# A minibinder for MarA, side chain by side chain

Our target is the bacterial multiple antibiotic resistance protein MarA: MEQQKEIVGKVLNYIEDNIEKEINVDKIAKNVGYSRFYLNRIFSECTGITIYKYLQSRRLTMAAEKLILSNEPITKIAYEAGYDSQQAFTLAFKQLYLYPPKIYRSMGVFVPKQNRISLCGNFNNTRYNLFISMFKEMAA

Our starting minibinder is: MKALIEWDEDNIIKIKYGDKEEIYKVNSLEEAAEVILESSKRGGFKPYYPKGRVPLTHEEGDEFLKLYLEALKKQ

Folding the sequences together gives this model.
């Protein structure tokens, strides 16, 4: 339990340090020195979502920030979020934010859908913890 | 430019932009969307929730965005 939280913390740190680079579950597993199946199991037990879903939702949240705060072309934002095409990005973004990227950009308000996960306990309020739980239900 | 939105569990919304601060007490997501939109129009800023905080549940976030878009269309 304590060792598993330490390992999940290393996975989270690696993801956040490399979020804008070409990473995937296999690269994460090689970096921390465990099988991808073991890491996915303990990551899900500690956080409630898979490594892939966390990576995807974090990248989409960062993309949402860029949509609001910059004038970058949506095609560039899609590639920076790790998508091979704007079409794939648009489908994934709409699933998380419920609007296509172009419509979301026109709204002019940034709301994060996936913040960094912390295993440090309850310094955050109840809404912070509830968001993580509700995201688990919707990420399926 | 962006304006930091602080939204606490007492439904007090603080909007910080430049050296100004606006404070609102809201009783619904609809009221929150309206006051934030009106403030953004007056201040010429884009509302921004601080990185690392999520003041709304996923369902509340979805409803807020829906109401915010509806308010934009009524202009």
């Amino acid at each position: 339990m304590e060792q598993q939280k330490e390992i999940v913390g290393k996975v989270l740190n690696y993801i956040e340090d490399n979020i804008e680079k070409e990473i995937n579950v296999d690269k994460i597993a090689k970096n921390v020195g465990y099988s991808r199946f073991y890491l996915n199991r303990i990551f899900s037990e500690c956080t409630g979502i898979t490594i892939y879903k966390y990576l995807q939702s974090r990248r989409l949240t960062m993309a949402a920030e860029k949509l609001i705060l910059s004038n970058e072309p949506i095609t560039k934002i899609a590639y920076e979020a790790g998508y091979d095409s704007q079409q794939a990005f648009t489908l994934a973004f709409k699933q998380l934010y419920l609007y296509p990227p172009k419509i979301y950009r026109s709204m002019g308000v940034f709301v994060p859908k996936q913040n960094r996960i912390s295993l440090c306990g309850n310094f955050n309020n109840t809404r912070y913890n509830l968001f993580i739980s509700m995201f688990k239900e919707m990420a399926a | 430019m962006k304006a930091l939105i602080e939204w606490d569990e007492d439904n007090i919304i603080k909007i910080k932009y430049g050296d100004k601060e606006e404070i609102y007490k809201v009783n619904s997501l609809e009221e929150a969307a309206e006051v934030i939109l009106e403030s953004s129009k007056r201040g010429g800023f884009k509302p921004y929730y601080p990185k690392g905080r999520v003041p709304l549940t996923h369902e509340e976030g979805d409803e807020f965005l829906k109401l915010y878009l509806e308010a934009l269309k009524k202009q």

Every structure and every effect on binding here is a computed prediction, presumably a reasonable guess, but never a measurement.

## The binder's second helix and the loop before it

We begin with Asp62Gly. In the binder's second helix, Asp62 rests against target Leu98 and forms a salt bridge with target Lys113. The likely effect is that binding gets neither stronger nor weaker. The binder shifts and glycine only grazes those partners, so the bridge appears dispensable here. The starting design remains the running best.

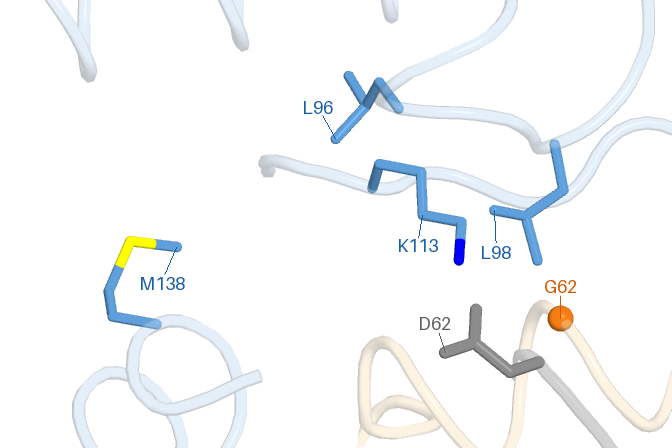
Asp62Gly, with the old side chain gray, the new residue orange, and target residues, including Leu98 and Lys113, blue. Each close-up shows one of several predicted models, with close polar atoms joined by dashes; the text counts only contacts that most of the models share.

Gly52Leu replaces a loop glycine that just brushes target Asn115. The predicted association seems to deteriorate, so we keep glycine. The mutant has no reliable placement; perhaps the loop needs glycine's small size or flexibility.

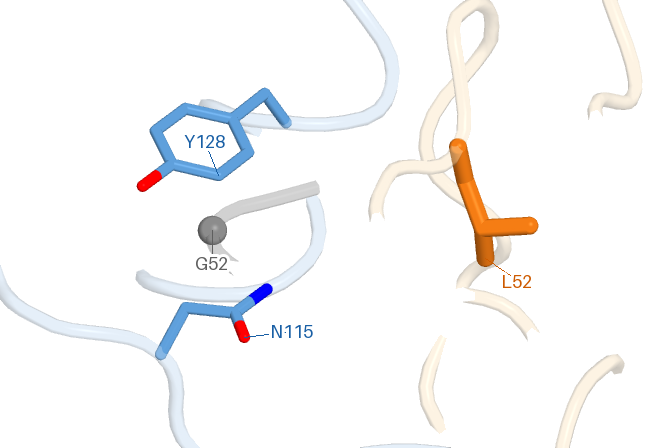
Gly52Leu, overlaid on the earlier pose, near target Asn115 and Tyr128.

Now take Pro55Val with Tyr68Leu. The loop proline has no steady partner, while the helix tyrosine lies against target Met107 and Val109. The pair leaves us a much weaker predicted binder, and we set it aside. No dependable pose emerges, and we cannot tell which substitution is responsible.

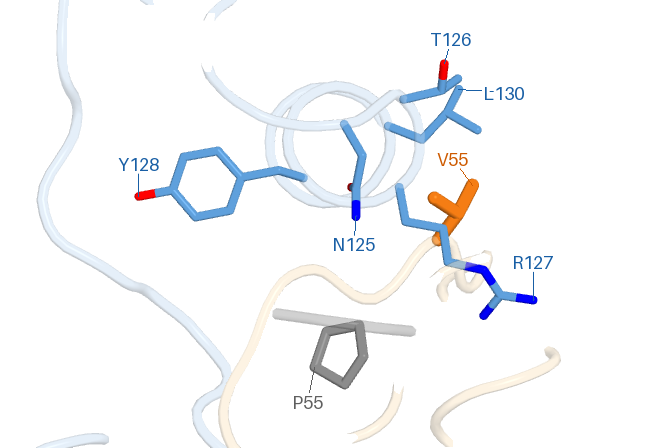
Pro55Val, overlaid on the earlier pose, near target Arg127 and Tyr128.

## Around target residues 109 to 116

Tyr49Phe removes a hydroxyl from a loop residue that touches target Val111 and shares a backbone hydrogen bond with target Phe110. The likely effect is that binding gets much stronger. In a shifted pose, phenylalanine keeps both contacts and adds target Val109. Presumably a wholly nonpolar ring suits these valines better. This mutant becomes the running best.

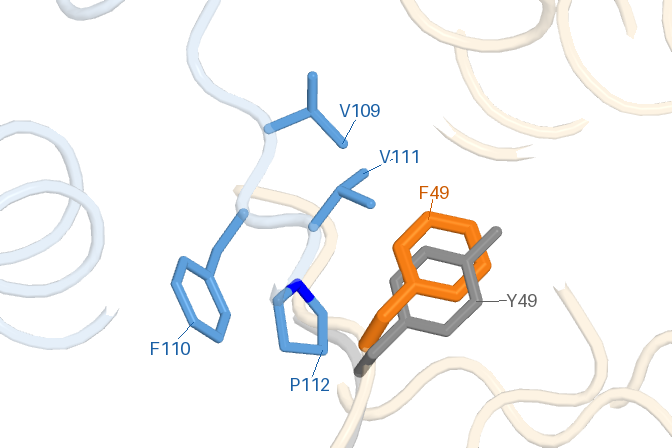
Tyr49Phe beside target Val109, Phe110 and Val111, with the old binder overlaid on the new pose.

Lys51Glu reverses the charge of a loop residue that hardly reaches target Asn115. The modelled association seems to improve, and we carry glutamate forward. The binder repositions, and its Glu51 lies against target Asn115 and Arg116, making a salt bridge to the arginine and a hydrogen bond to its backbone. Complementary charge is the likely reason.

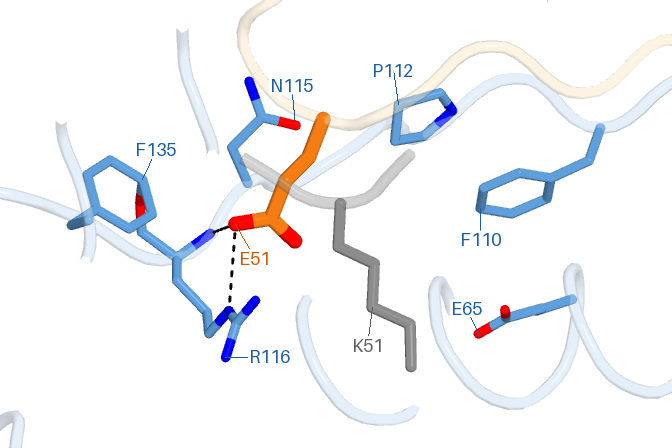
Lys51Glu near target Asn115 and Arg116.

His58Asn and Gly61Leu come together in the second helix. The histidine touches target Lys113 and hydrogen-bonds to it through its own backbone; the glycine has no lasting contact. These substitutions leave us a stronger predicted binder, and both join the running best. Asparagine keeps histidine's contacts and adds a hydrogen bond to the backbone of target Lys113, while leucine reaches target Val111. The gain could come from the bond, the nonpolar packing, or both.

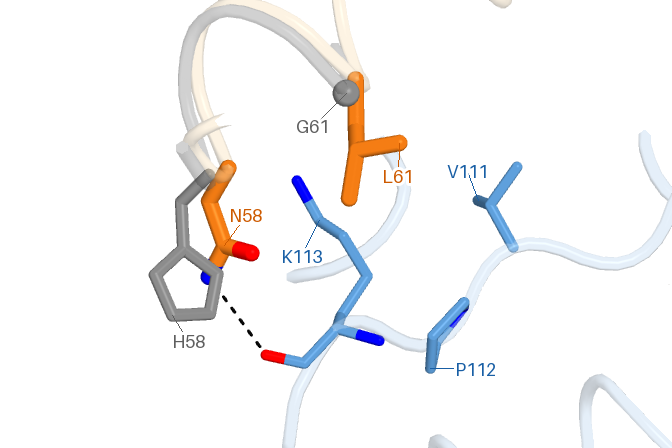
His58Asn and Gly61Leu beside target Val111, Pro112 and Lys113.

On this background, Glu51Lys puts lysine back in place of the glutamate paired with target Arg116. The likely effect is that binding gets weaker. The pose moves, and lysine touches target Pro112 and Asn115 without a salt bridge. That supports our reading about charge, and glutamate stays.

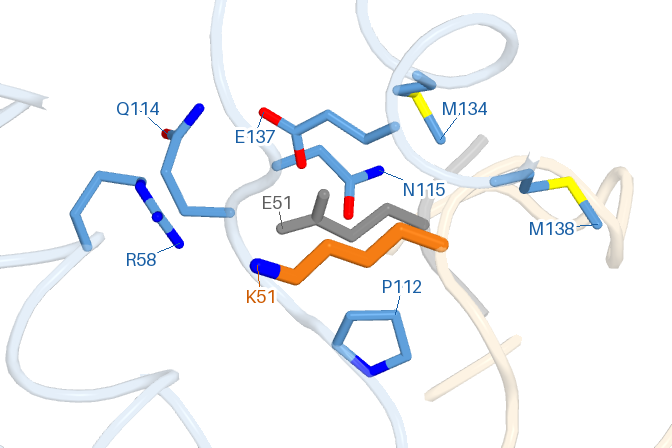
Glu51Lys near target Pro112 and Asn115.

Asp62Leu revisits the aspartate that meets target Leu98 and Lys113. The computed association seems to deteriorate, so we retain aspartate. Leucine touches target Tyr97 and Lys113, the salt bridge goes, and binder Asn58 loses its hydrogen bond to that lysine's backbone. Remember that glycine is tolerated, albeit in the starting design. The cost may therefore come from leucine's bulk disturbing its neighbours more than from the missing charge.

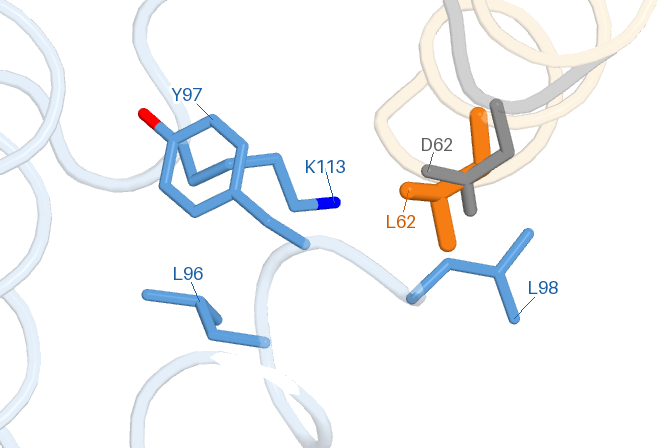
Asp62Leu among target Tyr97, Leu98 and Lys113.

## The binder's fourth strand and adjoining loop

Pro47Phe changes a strand residue that sits against target Val109 and shares a backbone hydrogen bond with target Phe110. It leaves us a far weaker predicted binder, so proline stays. Phenylalanine preserves those contacts and even adds a backbone bond to target Gly108. But the pose shifts: binder Tyr48 loses its hydrogen bond to target Glu65, and binder Leu72 leaves target Met107. Accommodating the ring apparently spoils the wider fit.

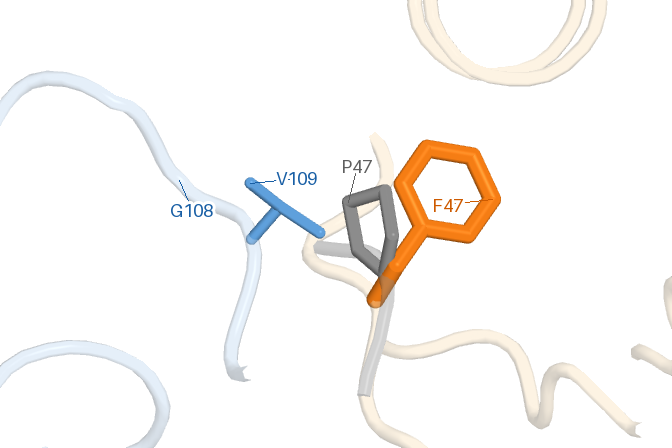
Pro47Phe beside target Gly108 and Val109, with the old binder overlaid on the new pose.

Next door, Tyr48Ile replaces a ring that touches target Glu65, Leu69 and Phe110 and hydrogen-bonds to the glutamate. The likely effect is that binding gets neither stronger nor weaker, and we keep tyrosine. Isoleucine still meets target Leu69 and Phe110, which suggests that nonpolar packing suffices. Elsewhere, binder Gly52 gains a backbone hydrogen bond to target Asn115, while binder Phe49 loses its packing against target Phe110.

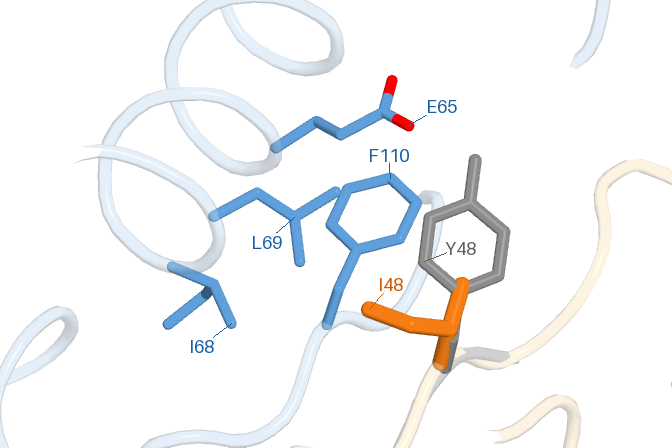
Tyr48Ile among target Glu65, Leu69 and Phe110.

Pro47Asp returns us to the proline against target Val109. The predicted association seems to deteriorate sharply, and we drop this mutant. It has no trustworthy pose to inspect. Taken with phenylalanine, the result suggests that this spot favors something both compact and nonpolar, perhaps with proline's rigidity.

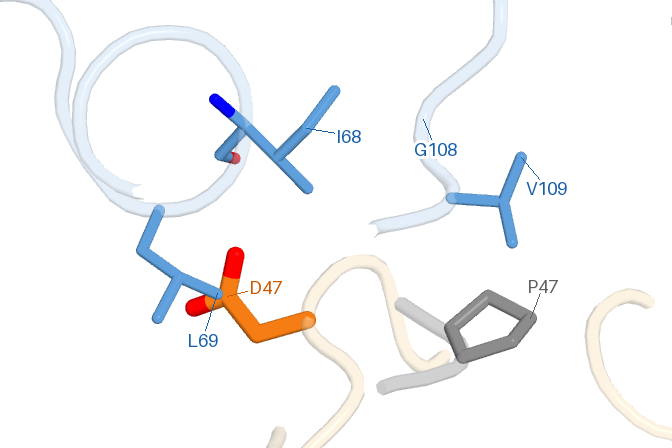
Pro47Asp, overlaid on the earlier pose, near target Gly108 and Val109.

Phe49Glu puts an acid in place of the ring now lying across target Val109, Phe110 and Val111. It leaves us a much weaker predicted binder, so the ring stays. The mutant cannot be placed with confidence, but burying a charge against nonpolar side chains would plausibly be costly.

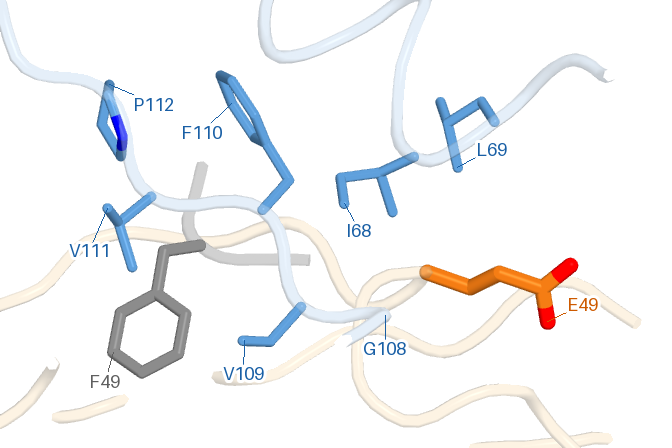
Phe49Glu, overlaid on the earlier pose, beside target Val109, Phe110 and Val111.

## The flanks of the interface

Back on the second helix, Leu69Met alters the binder's contact with target Tyr99 and Met107. The likely effect is that binding stays about level, and we keep leucine. Methionine meets the same partners, as we might expect of a similarly sized nonpolar residue. New contacts from binder Leu61 to target Lys113 and from binder Lys66 to target Leu98 bring no evident benefit.

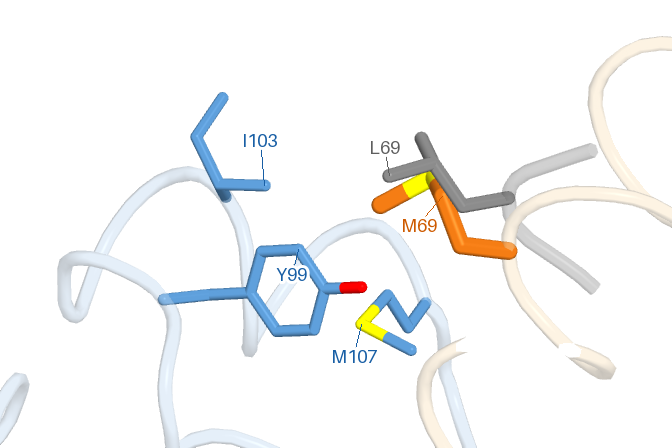
Binder Leu69Met beside target Tyr99 and Met107.

Lys66Ile changes a helix residue that only skims target Tyr99. The modelled association seems to hold, and the running best is unchanged. Isoleucine settles against target Leu98 and binder Leu61 reaches target Lys113, but the backbone of binder Asn58 loses its hydrogen bond to that lysine. Gains and losses may cancel.

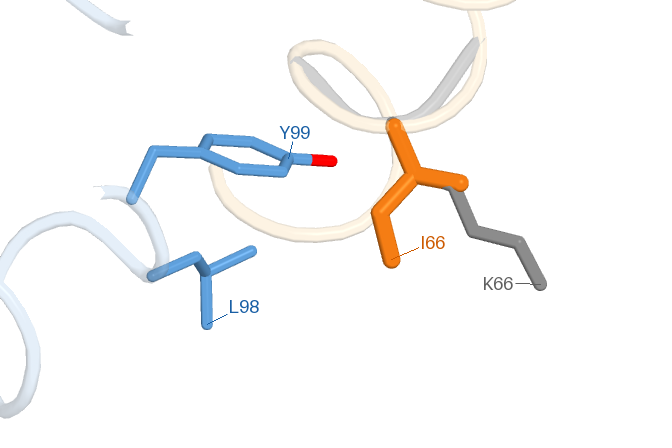
Lys66Ile near target Leu98 and Tyr99, with the old binder overlaid on the new pose.

On the first strand, Lys2Tyr replaces a lysine resting on target Leu69. It leaves us an about equally good predicted binder, so lysine remains. In a shifted pose, tyrosine touches target Leu69 and Met138 and hydrogen-bonds to the leucine's backbone. The contacts do not explain why these additions earn nothing.

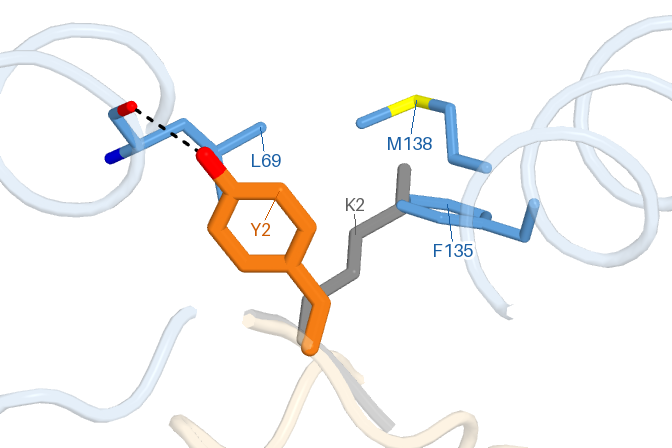
Lys2Tyr near target Leu69 and Met138, with the old binder overlaid on the new pose.

## Where strand meets loop

Phe49Lys offers a positive charge in place of the ring on target Val109, Phe110 and Val111. The likely effect is that binding gets much weaker, and we keep phenylalanine. Lysine retains the backbone bond and touches target Val111 and Pro112, but the binder moves. Its Glu51 loses the salt bridge to target Arg116, and its Asn58 backbone loses the bond to target Lys113. The ring may thus help hold those polar contacts in register.

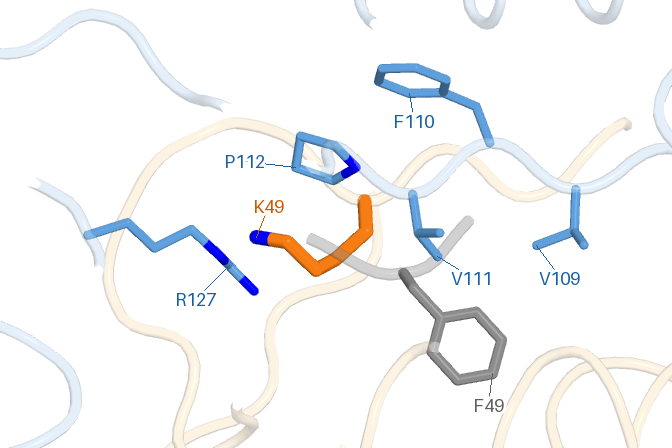
Phe49Lys beside target Phe110, Val111 and Pro112.

Consider Lys46Arg with Phe49Asn. The strand lysine touches target Ile68 and hydrogen-bonds to its backbone, while the ring covers target residues 109 to 111. The predicted association seems to deteriorate greatly, and neither substitution is kept. No reliable pose results. Given the other mutants at binder position 49, we might suspect the missing ring, but arginine is never tested alone.

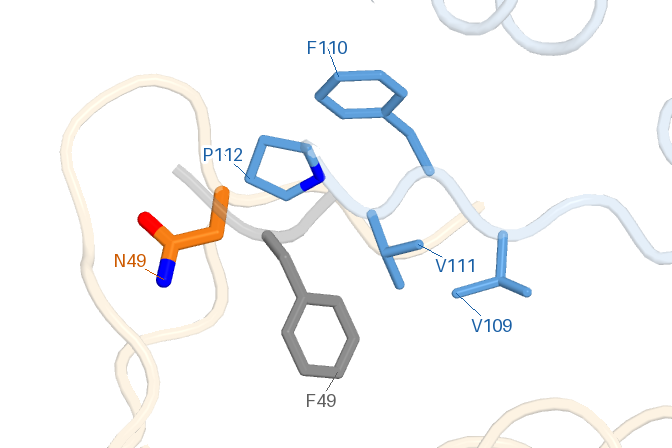
Phe49Asn, overlaid on the earlier pose, beside target Val109, Phe110 and Val111.

## The whole interface

Our overall best carries Tyr49Phe, Lys51Glu, His58Asn and Gly61Leu. It has a confidently modelled interface and is predicted to bind far better than the starting design.

Its sequence is: MKALIEWDEDNIIKIKYGDKEEIYKVNSLEEAAEVILESSKRGGFKPYFPEGRVPLTNEELDEFLKLYLEALKKQ

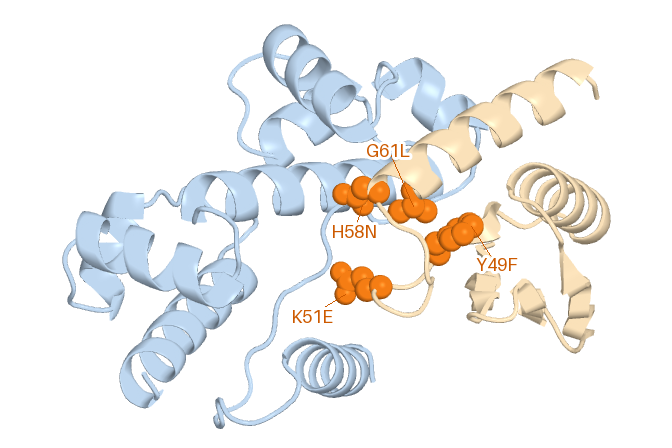
The final complex, with the target pale blue, the binder pale orange, and side chains that differ from the start as orange spheres.

So what does MarA want? The predictions favor a close nonpolar fit along target residues 109 to 111: compact proline at binder position 47 and phenylalanine at 49, both backbone-bonded to target Phe110. They favor glutamate at binder position 51, facing target Arg116, and glycine at 52. Binder Asn58 and Leu61 are favored as a pair, meeting target Lys113 and Val111.

Binder positions 2, 48, 66 and 69 tolerate the alternatives tried, without predicted gain. What the predictions advise against in the binder is a charge or tyrosine's hydroxyl at 49, a bulky ring or an acid at 47, lysine at 51, leucine at 52 or 62, and Pro55Val combined with Tyr68Leu.